Side-Chain Requirements of a Minibinder Directed at a GntR Family Regulator

A lone phenylalanine, set in a strand among polar and charged residues, distinguished the site examined here. The target was a GntR family transcriptional regulator from the Terrabacteria group, possibly represented by only part of the protein, and the binder was an 86-residue helical miniprotein. All structures and effects on binding described here were computed rather than measured.

Target sequence: MVALPSGVLGALDSTSDRAVFRQIADQLREAIDKGRFKEGAKLPSESELVEHYGVSRMTVRNAIGVLQSEGLIHSEHGKGVFVRPRPPVRRLASDRFARRHREQGKSAFTVEAEAAGSRPEVDSLEVKEERPTQDVSARLGGPRRVLARRRRYLLDGRPVEFAASFLPLDLARNTPIAEPNPGPGGIYARLEELGHRLDHFEEEIRARMPTPAEVKTLRLASGVPVIHLIRTAFDTEGRPVEVCDTVMAADAYVLAYQLPAT

Starting binder sequence: GLTPEEFAARVKKLRRDIGILMYKVQGIVEDQEQVKRIRARFKKAMAETDDPAAALAQGLAELRPVISDPNLMMRLEELEREVAAL

Backbone model:
Amino acid sequence: MVALPSGVLGALDSTSDRAVFRQIADQLREAIDKGRFKEGAKLPSESELVEHYGVSRMTVRNAIGVLQSEGLIHSEHGKGVFVRPRPPVRRLASDRFARRHREQGKSAFTVEAEAAGSRPEVDSLEVKEERPTQDVSARLGGPRRVLARRRRYLLDGRPVEFAASFLPLDLARNTPIAEPNPGPGGIYARLEELGHRLDHFEEEIRARMPTPAEVKTLRLASGVPVIHLIRTAFDTEGRPVEVCDTVMAADAYVLAYQLPAT
Amino acid sequence: GLTPEEFAARVKKLRRDIGILMYKVQGIVEDQEQVKRIRARFKKAMAETDDPAAALAQGLAELRPVISDPNLMMRLEELEREVAAL
Repeated sequence: MVALPSGVLGALDSTSDRAVFRQIADQLREAIDKGRFKEGAKLPSESELVEHYGVSRMTVRNAIGVLQSEGLIHSEHGKGVFVRPRPPVRRLASDRFARRHREQGKSAFTVEAEAAGSRPEVDSLEVKEERPTQDVSARLGGPRRVLARRRRYLLDGRPVEFAASFLPLDLARNTPIAEPNPGPGGIYARLEELGHRLDHFEEEIRARMPTPAEVKTLRLASGVPVIHLIRTAFDTEGRPVEVCDTVMAADAYVLAYQLPAT
Repeated sequence: GLTPEEFAARVKKLRRDIGILMYKVQGIVEDQEQVKRIRARFKKAMAETDDPAAALAQGLAELRPVISDPNLMMRLEELEREVAAL
């Protein structure tokens, strides 16, 4: 079937000085914006678009490329081009750090995955002592050495997040934090048992396009941006006890905050 | 004024916030030991004082000449105003 539904896509304007591939991209974008192609829906094939518009395959590919670079669509090898779906996971900051979850032995990621009806997994765990970057050192009050804990999180077998936690080495060395499995409730529970009652968190968030290494690590589709989130945990005396540098697939998350008005 | 409970809560929050600022300054200066000494004096003063507002103000006063970063200076000035409002 090469015919498109009536009224979904229009004709090209031969009088316009806007390039033909951009006109095609504009029409597809408008159809997505208006809900004529729903989230997760397959777009017409290259052949169907070639036939509809009467243009070269290269022109259609250029139009698709524009939409991919804008993050509106993604390609699935051998299956076609699709409208990007909504993020499946809601990350509610006020619930994520609640002490009750640690008391039940649950990690924040497990809580969020269960709320989304997804199966959480963690892989690629690396725990080592290292010299921090200047940025990590500054955020931690200047330690010369840190314990780094790196891991990748998956939902239903798909990587969604890569995180690196950094702790001043004097806090972490010779404690369960330095072990591959830090025990129930994770490193925040261990920090509190060691006398560092957590008082407050700062989160800095940036949206950006991924590096090539991040594309590989998170198996990101073309045009998917990342959310780069850096969280610093402070104890009741104001000491920064942990910095978590997190890169998330932007199509996997909604970041939500419930903040007091005071 | 503040009730004794409201005053104590503000002092506790300001002590924490000043502590955070001291660690942020420590993280970017060349002479970290200068800041550690300032923080040690501040911690001792807060534990021993019968005038918490004065001890908070003294901690900020000792920290001020160490700060060259404009964002940290702006934060210090915010905290100075909060201490003065006690």

On the target, Phe234 lay near the strand residues Asp199, His200 and Glu202 and led into a loop running from Thr236 to Pro240. A second patch comprised the helical residues Ser137 and Ala138 and the loop residues Gly141 and Gly142. The binder faced this surface mainly with its first helix, assisted by its second. Each trial made a substitution in the best binder so far, termed the template, and was judged against it.

1. The substitution p.Gln26Leu, in the binder's first helix, was predicted to be damaging. Gln26 had rested against target Gly141 and formed a hydrogen bond with its backbone. Leucine preserved the packing but had no polar group for the bond, and the salt bridge between binder Lys24 and target Glu202 also disappeared. Either loss may have contributed, and the template kept its glutamine.

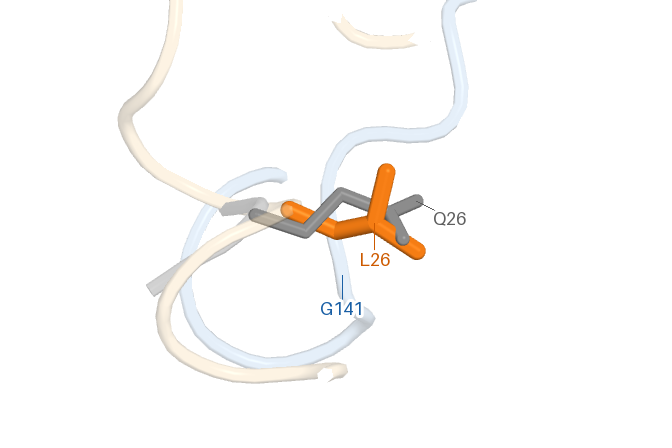
The p.Gln26Leu substitution beside target Gly141, with the old side chain in gray, the new one in orange and the target in blue. Here and below, any dashes link polar atoms that lie close in one sampled model; the text follows the consensus of the predictions, so the two can differ.

2. Further along the same helix, p.Ile28Val was predicted to be tolerated, leaving binding about the same. Isoleucine and valine each only grazed target Ala138, so the methyl group that distinguishes them probably contributed little. The substitution was not adopted.

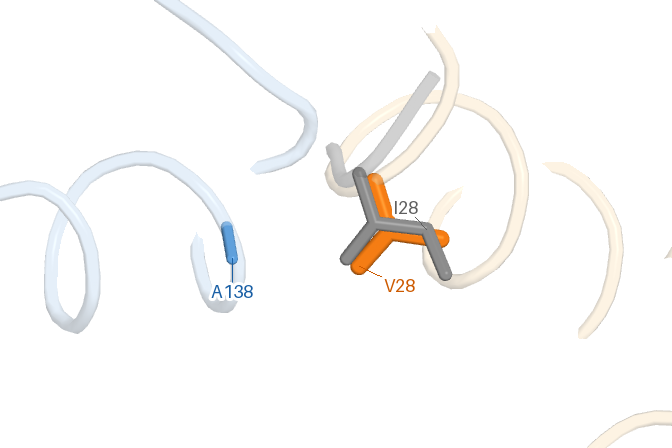
The p.Ile28Val substitution near target Ala138.

3. With p.Tyr23Asp, also in the first helix, the binder was expected to suffer a large reduction in affinity. The tyrosine had lain against Gly238, Arg239 and Pro240 of the target loop, whereas the variant could not be placed on the target with confidence. Its contacts were therefore unknown, although a short carboxylate would be a poor replacement for a broad ring covering backbone and proline. Tyr23 was retained.

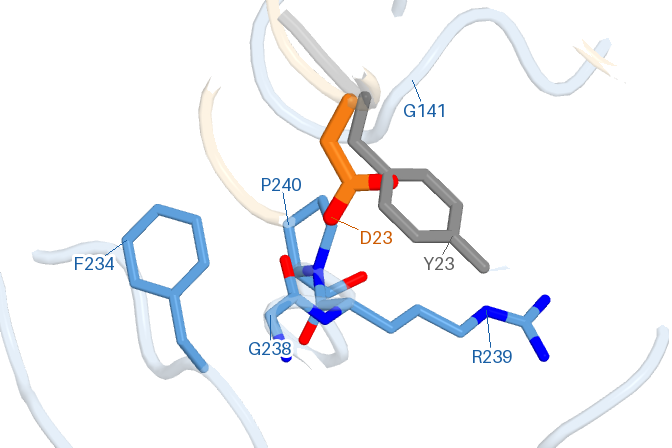
The p.Tyr23Asp variant superposed on the template's pose, with target Gly141, Phe234, Gly238, Arg239 and Pro240.

4. One helical turn earlier, p.Gly19Arg was predicted to make no appreciable difference to binding. The glycine had made only glancing contact with target Glu237 and Gly238. Arginine lay against Glu237, hydrogen-bonded to its backbone and formed a salt bridge with its side chain, but Lys43 in the binder's second helix lost its own bridge to that glutamate. One cation may simply have displaced another, and the template was unchanged.

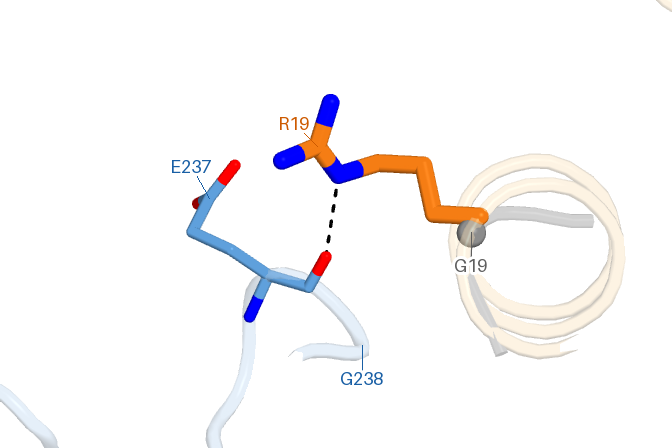
The p.Gly19Arg substitution with target Glu237 and Gly238.

5. The binder carrying p.Gly27Pro in its first helix was predicted to bind worse. Gly27 had skimmed target Ser137, Ala138, Gly141 and Gly142. Proline pressed against Ala138 and Gly141, and binder Arg15 gained a salt bridge to target Glu237. However, binder Ile20 left target His200, the Lys24 bridge to Glu202 broke, and binder Gln32 lost its hydrogen bond to the Gly142 backbone. Such scattered changes suggested that proline, which lacks the backbone NH needed within a helix, had distorted the helix or shifted its seating. The glycine was kept.

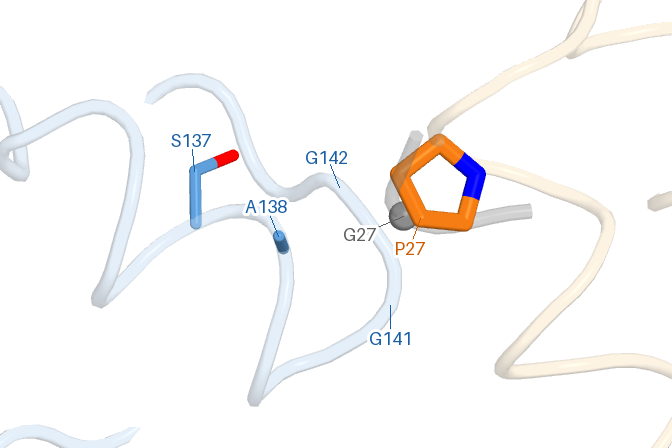
The p.Gly27Pro substitution facing target Ser137, Ala138, Gly141 and Gly142.

6. The substitution p.Gln26Glu was predicted to be severely damaging. In place of glutamine's packing and hydrogen bond at target Gly141, glutamate made only marginal contact with Gly141 and Gly142. The side chains are nearly identical in shape, but a carboxylate cannot donate a hydrogen bond and is costly to remove from water. That added cost could explain why it fared worse than leucine. Gln26 remained in the template.

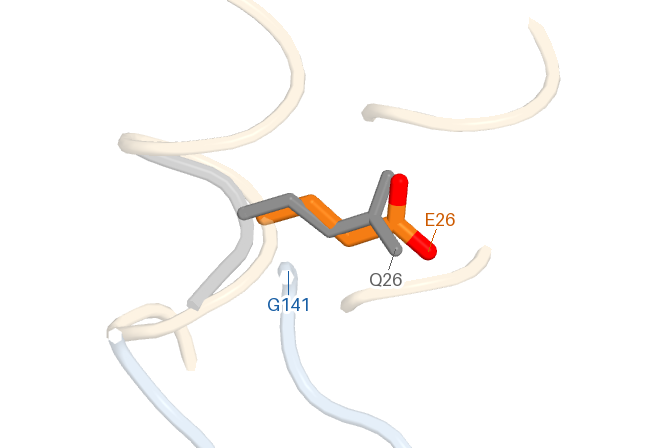
The p.Gln26Glu substitution beside target Gly141.

7. Introducing p.Tyr23His was expected to reduce affinity sharply. Histidine still lay against target Arg239 and Pro240 but lacked tyrosine's packing against Gly238. A ring alone was thus insufficient, perhaps because the smaller, more polar imidazole covered the loop less well. The variant was discarded.

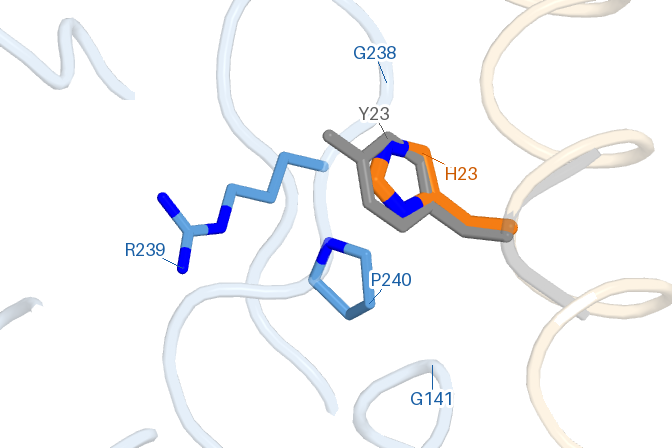
The p.Tyr23His substitution with target Gly141, Gly238, Arg239 and Pro240.

8. In the first helix, p.Ile20Val was predicted to be advantageous. Isoleucine had contacted target His200, Phe234 and Gly238, while valine kept Phe234 and Gly238 and withdrew from His200. The contacts alone did not explain the gain. Possibly the shorter side chain relieved crowding while still offering the phenylalanine a nonpolar partner. The Val20 variant became the template.

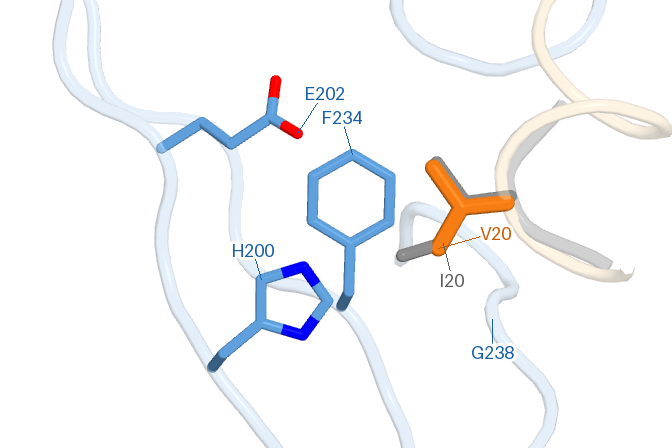
The p.Ile20Val substitution among target His200, Glu202, Phe234 and Gly238.

9. On this template, p.Gln26Asn yielded a binder predicted to bind more weakly. Asparagine maintained the hydrogen bond to the backbone of target Gly141 but, being shorter by a methylene group, no longer nestled against that residue. Taken with leucine and glutamate, this suggested that the position needed both a neutral amide and the reach of glutamine, which was kept.

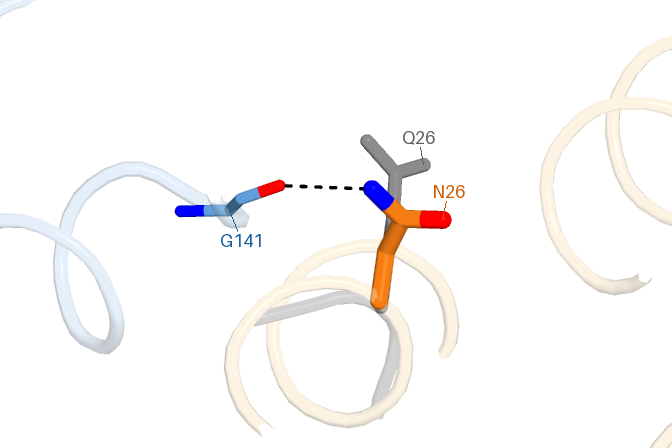
The p.Gln26Asn substitution beside target Gly141.

10. The charge reversal p.Arg16Glu, in the first helix, was expected to reduce affinity. In the template, Arg16 lay against target Asp199 and Thr236 and formed a salt bridge with the aspartate. Glutamate gave up these interactions and brought its own negative charge close to Asp199, probably turning attraction into repulsion. The arginine was retained.

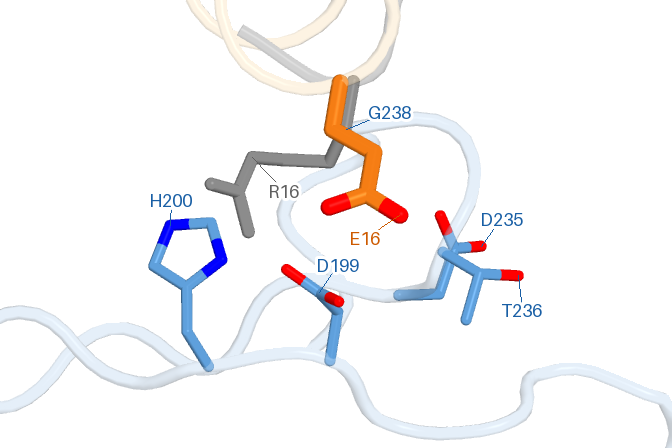
The p.Arg16Glu substitution with target Asp199, His200, Asp235, Thr236 and Gly238.

11. In the binder's second helix, p.Gln32Tyr was predicted to be damaging. Both side chains lay against target Gly142, but only glutamine formed a hydrogen bond with its backbone. Since glycine offers little except backbone, a flexible amide presumably suited it better than a rigid phenol. The substitution was not carried forward.

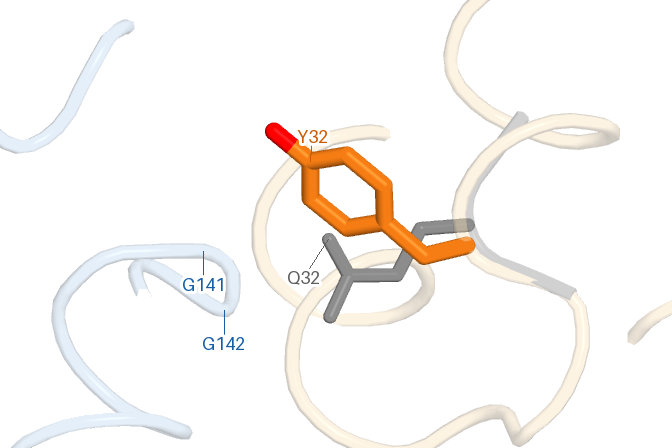
The p.Gln32Tyr substitution near target Gly141 and Gly142.

12. When p.Tyr23His was made in the Val20 template, the binder was predicted to bind far worse. Histidine again contacted target Arg239 and Pro240, and this time it formed a hydrogen bond to the Gly238 backbone in place of tyrosine's packing there. The bond did not compensate, which supported the inference that broad coverage of the loop mattered more than a polar contact. Tyr23 stayed.

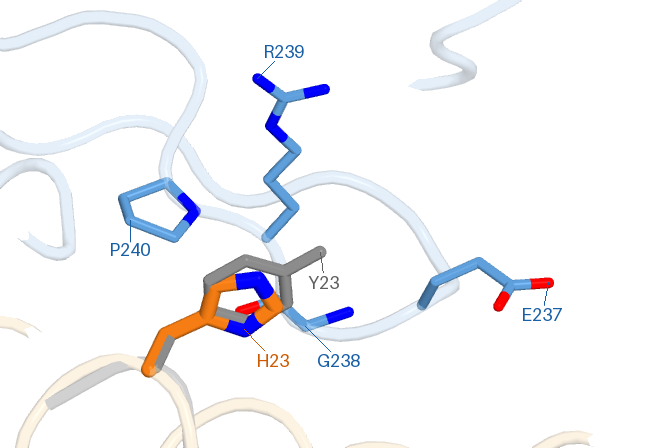
The p.Tyr23His substitution with target Glu237, Gly238, Arg239 and Pro240.

13. The p.Ile28Phe variant was predicted to bind more weakly. Isoleucine had brushed target Ala138, and phenylalanine found no persistent partner on the target. Loss of so faint a contact hardly accounted for the result. Given that valine had been tolerated, the bulky ring may instead have disturbed the binder's own packing. Ile28 was kept.

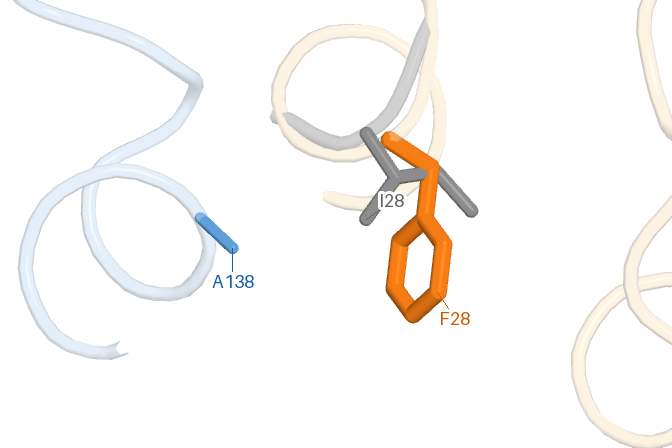
The p.Ile28Phe substitution near target Ala138.

14. The substitution p.Gly19Leu was expected to enhance affinity. Where glycine had scarcely reached target Glu237 and Gly238, leucine settled against Glu237. Binder Arg15 also gained a salt bridge to that glutamate, and the bridge from Lys43 survived. Unlike arginine in trial 4, leucine may have added contact without competing for the carboxylate, although its packing could not be separated from the effect of the new bridge. Leu19 was carried forward.

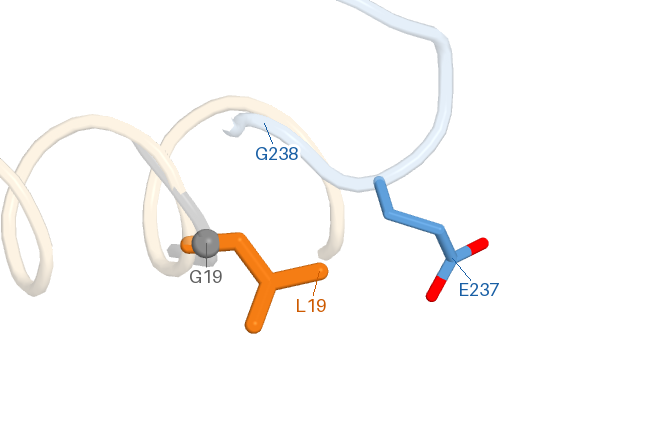
The p.Gly19Leu substitution with target Glu237 and Gly238.

The best design overall combined p.Ile20Val and p.Gly19Leu. It was predicted to bind far more tightly than the starting binder, and its interface was modelled with confidence.

Final binder sequence: GLTPEEFAARVKKLRRDILVLMYKVQGIVEDQEQVKRIRARFKKAMAETDDPAAALAQGLAELRPVISDPNLMMRLEELEREVAAL

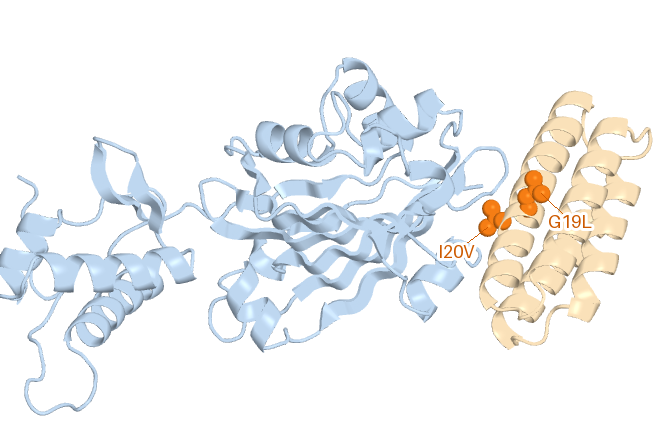
The final complex, with the target in pale blue, the binder in pale orange and the side chains that differ from the start as orange spheres.

For this target, the predictions favored a large aromatic side chain at binder position 23, where tyrosine covered target Gly238, Arg239 and Pro240. Beside it, they favored a compact nonpolar valine at position 20 against Phe234, and leucine at position 19 against Glu237. The exposed backbone of target Gly141 and Gly142 was best served by glutamine at binder positions 26 and 32. The target's acidic residues were met by cations: Arg16 at Asp199, Lys24 at Glu202, and Arg15 and Lys43 at Glu237, although only Arg16 was tested by substitution.

The predictions most strongly disfavored aspartate or histidine at binder position 23 and glutamate at position 26. They also argued against leucine or asparagine at 26, an acid at 16, proline at 27, phenylalanine at 28 and tyrosine at 32, while arginine at 19 offered no net benefit.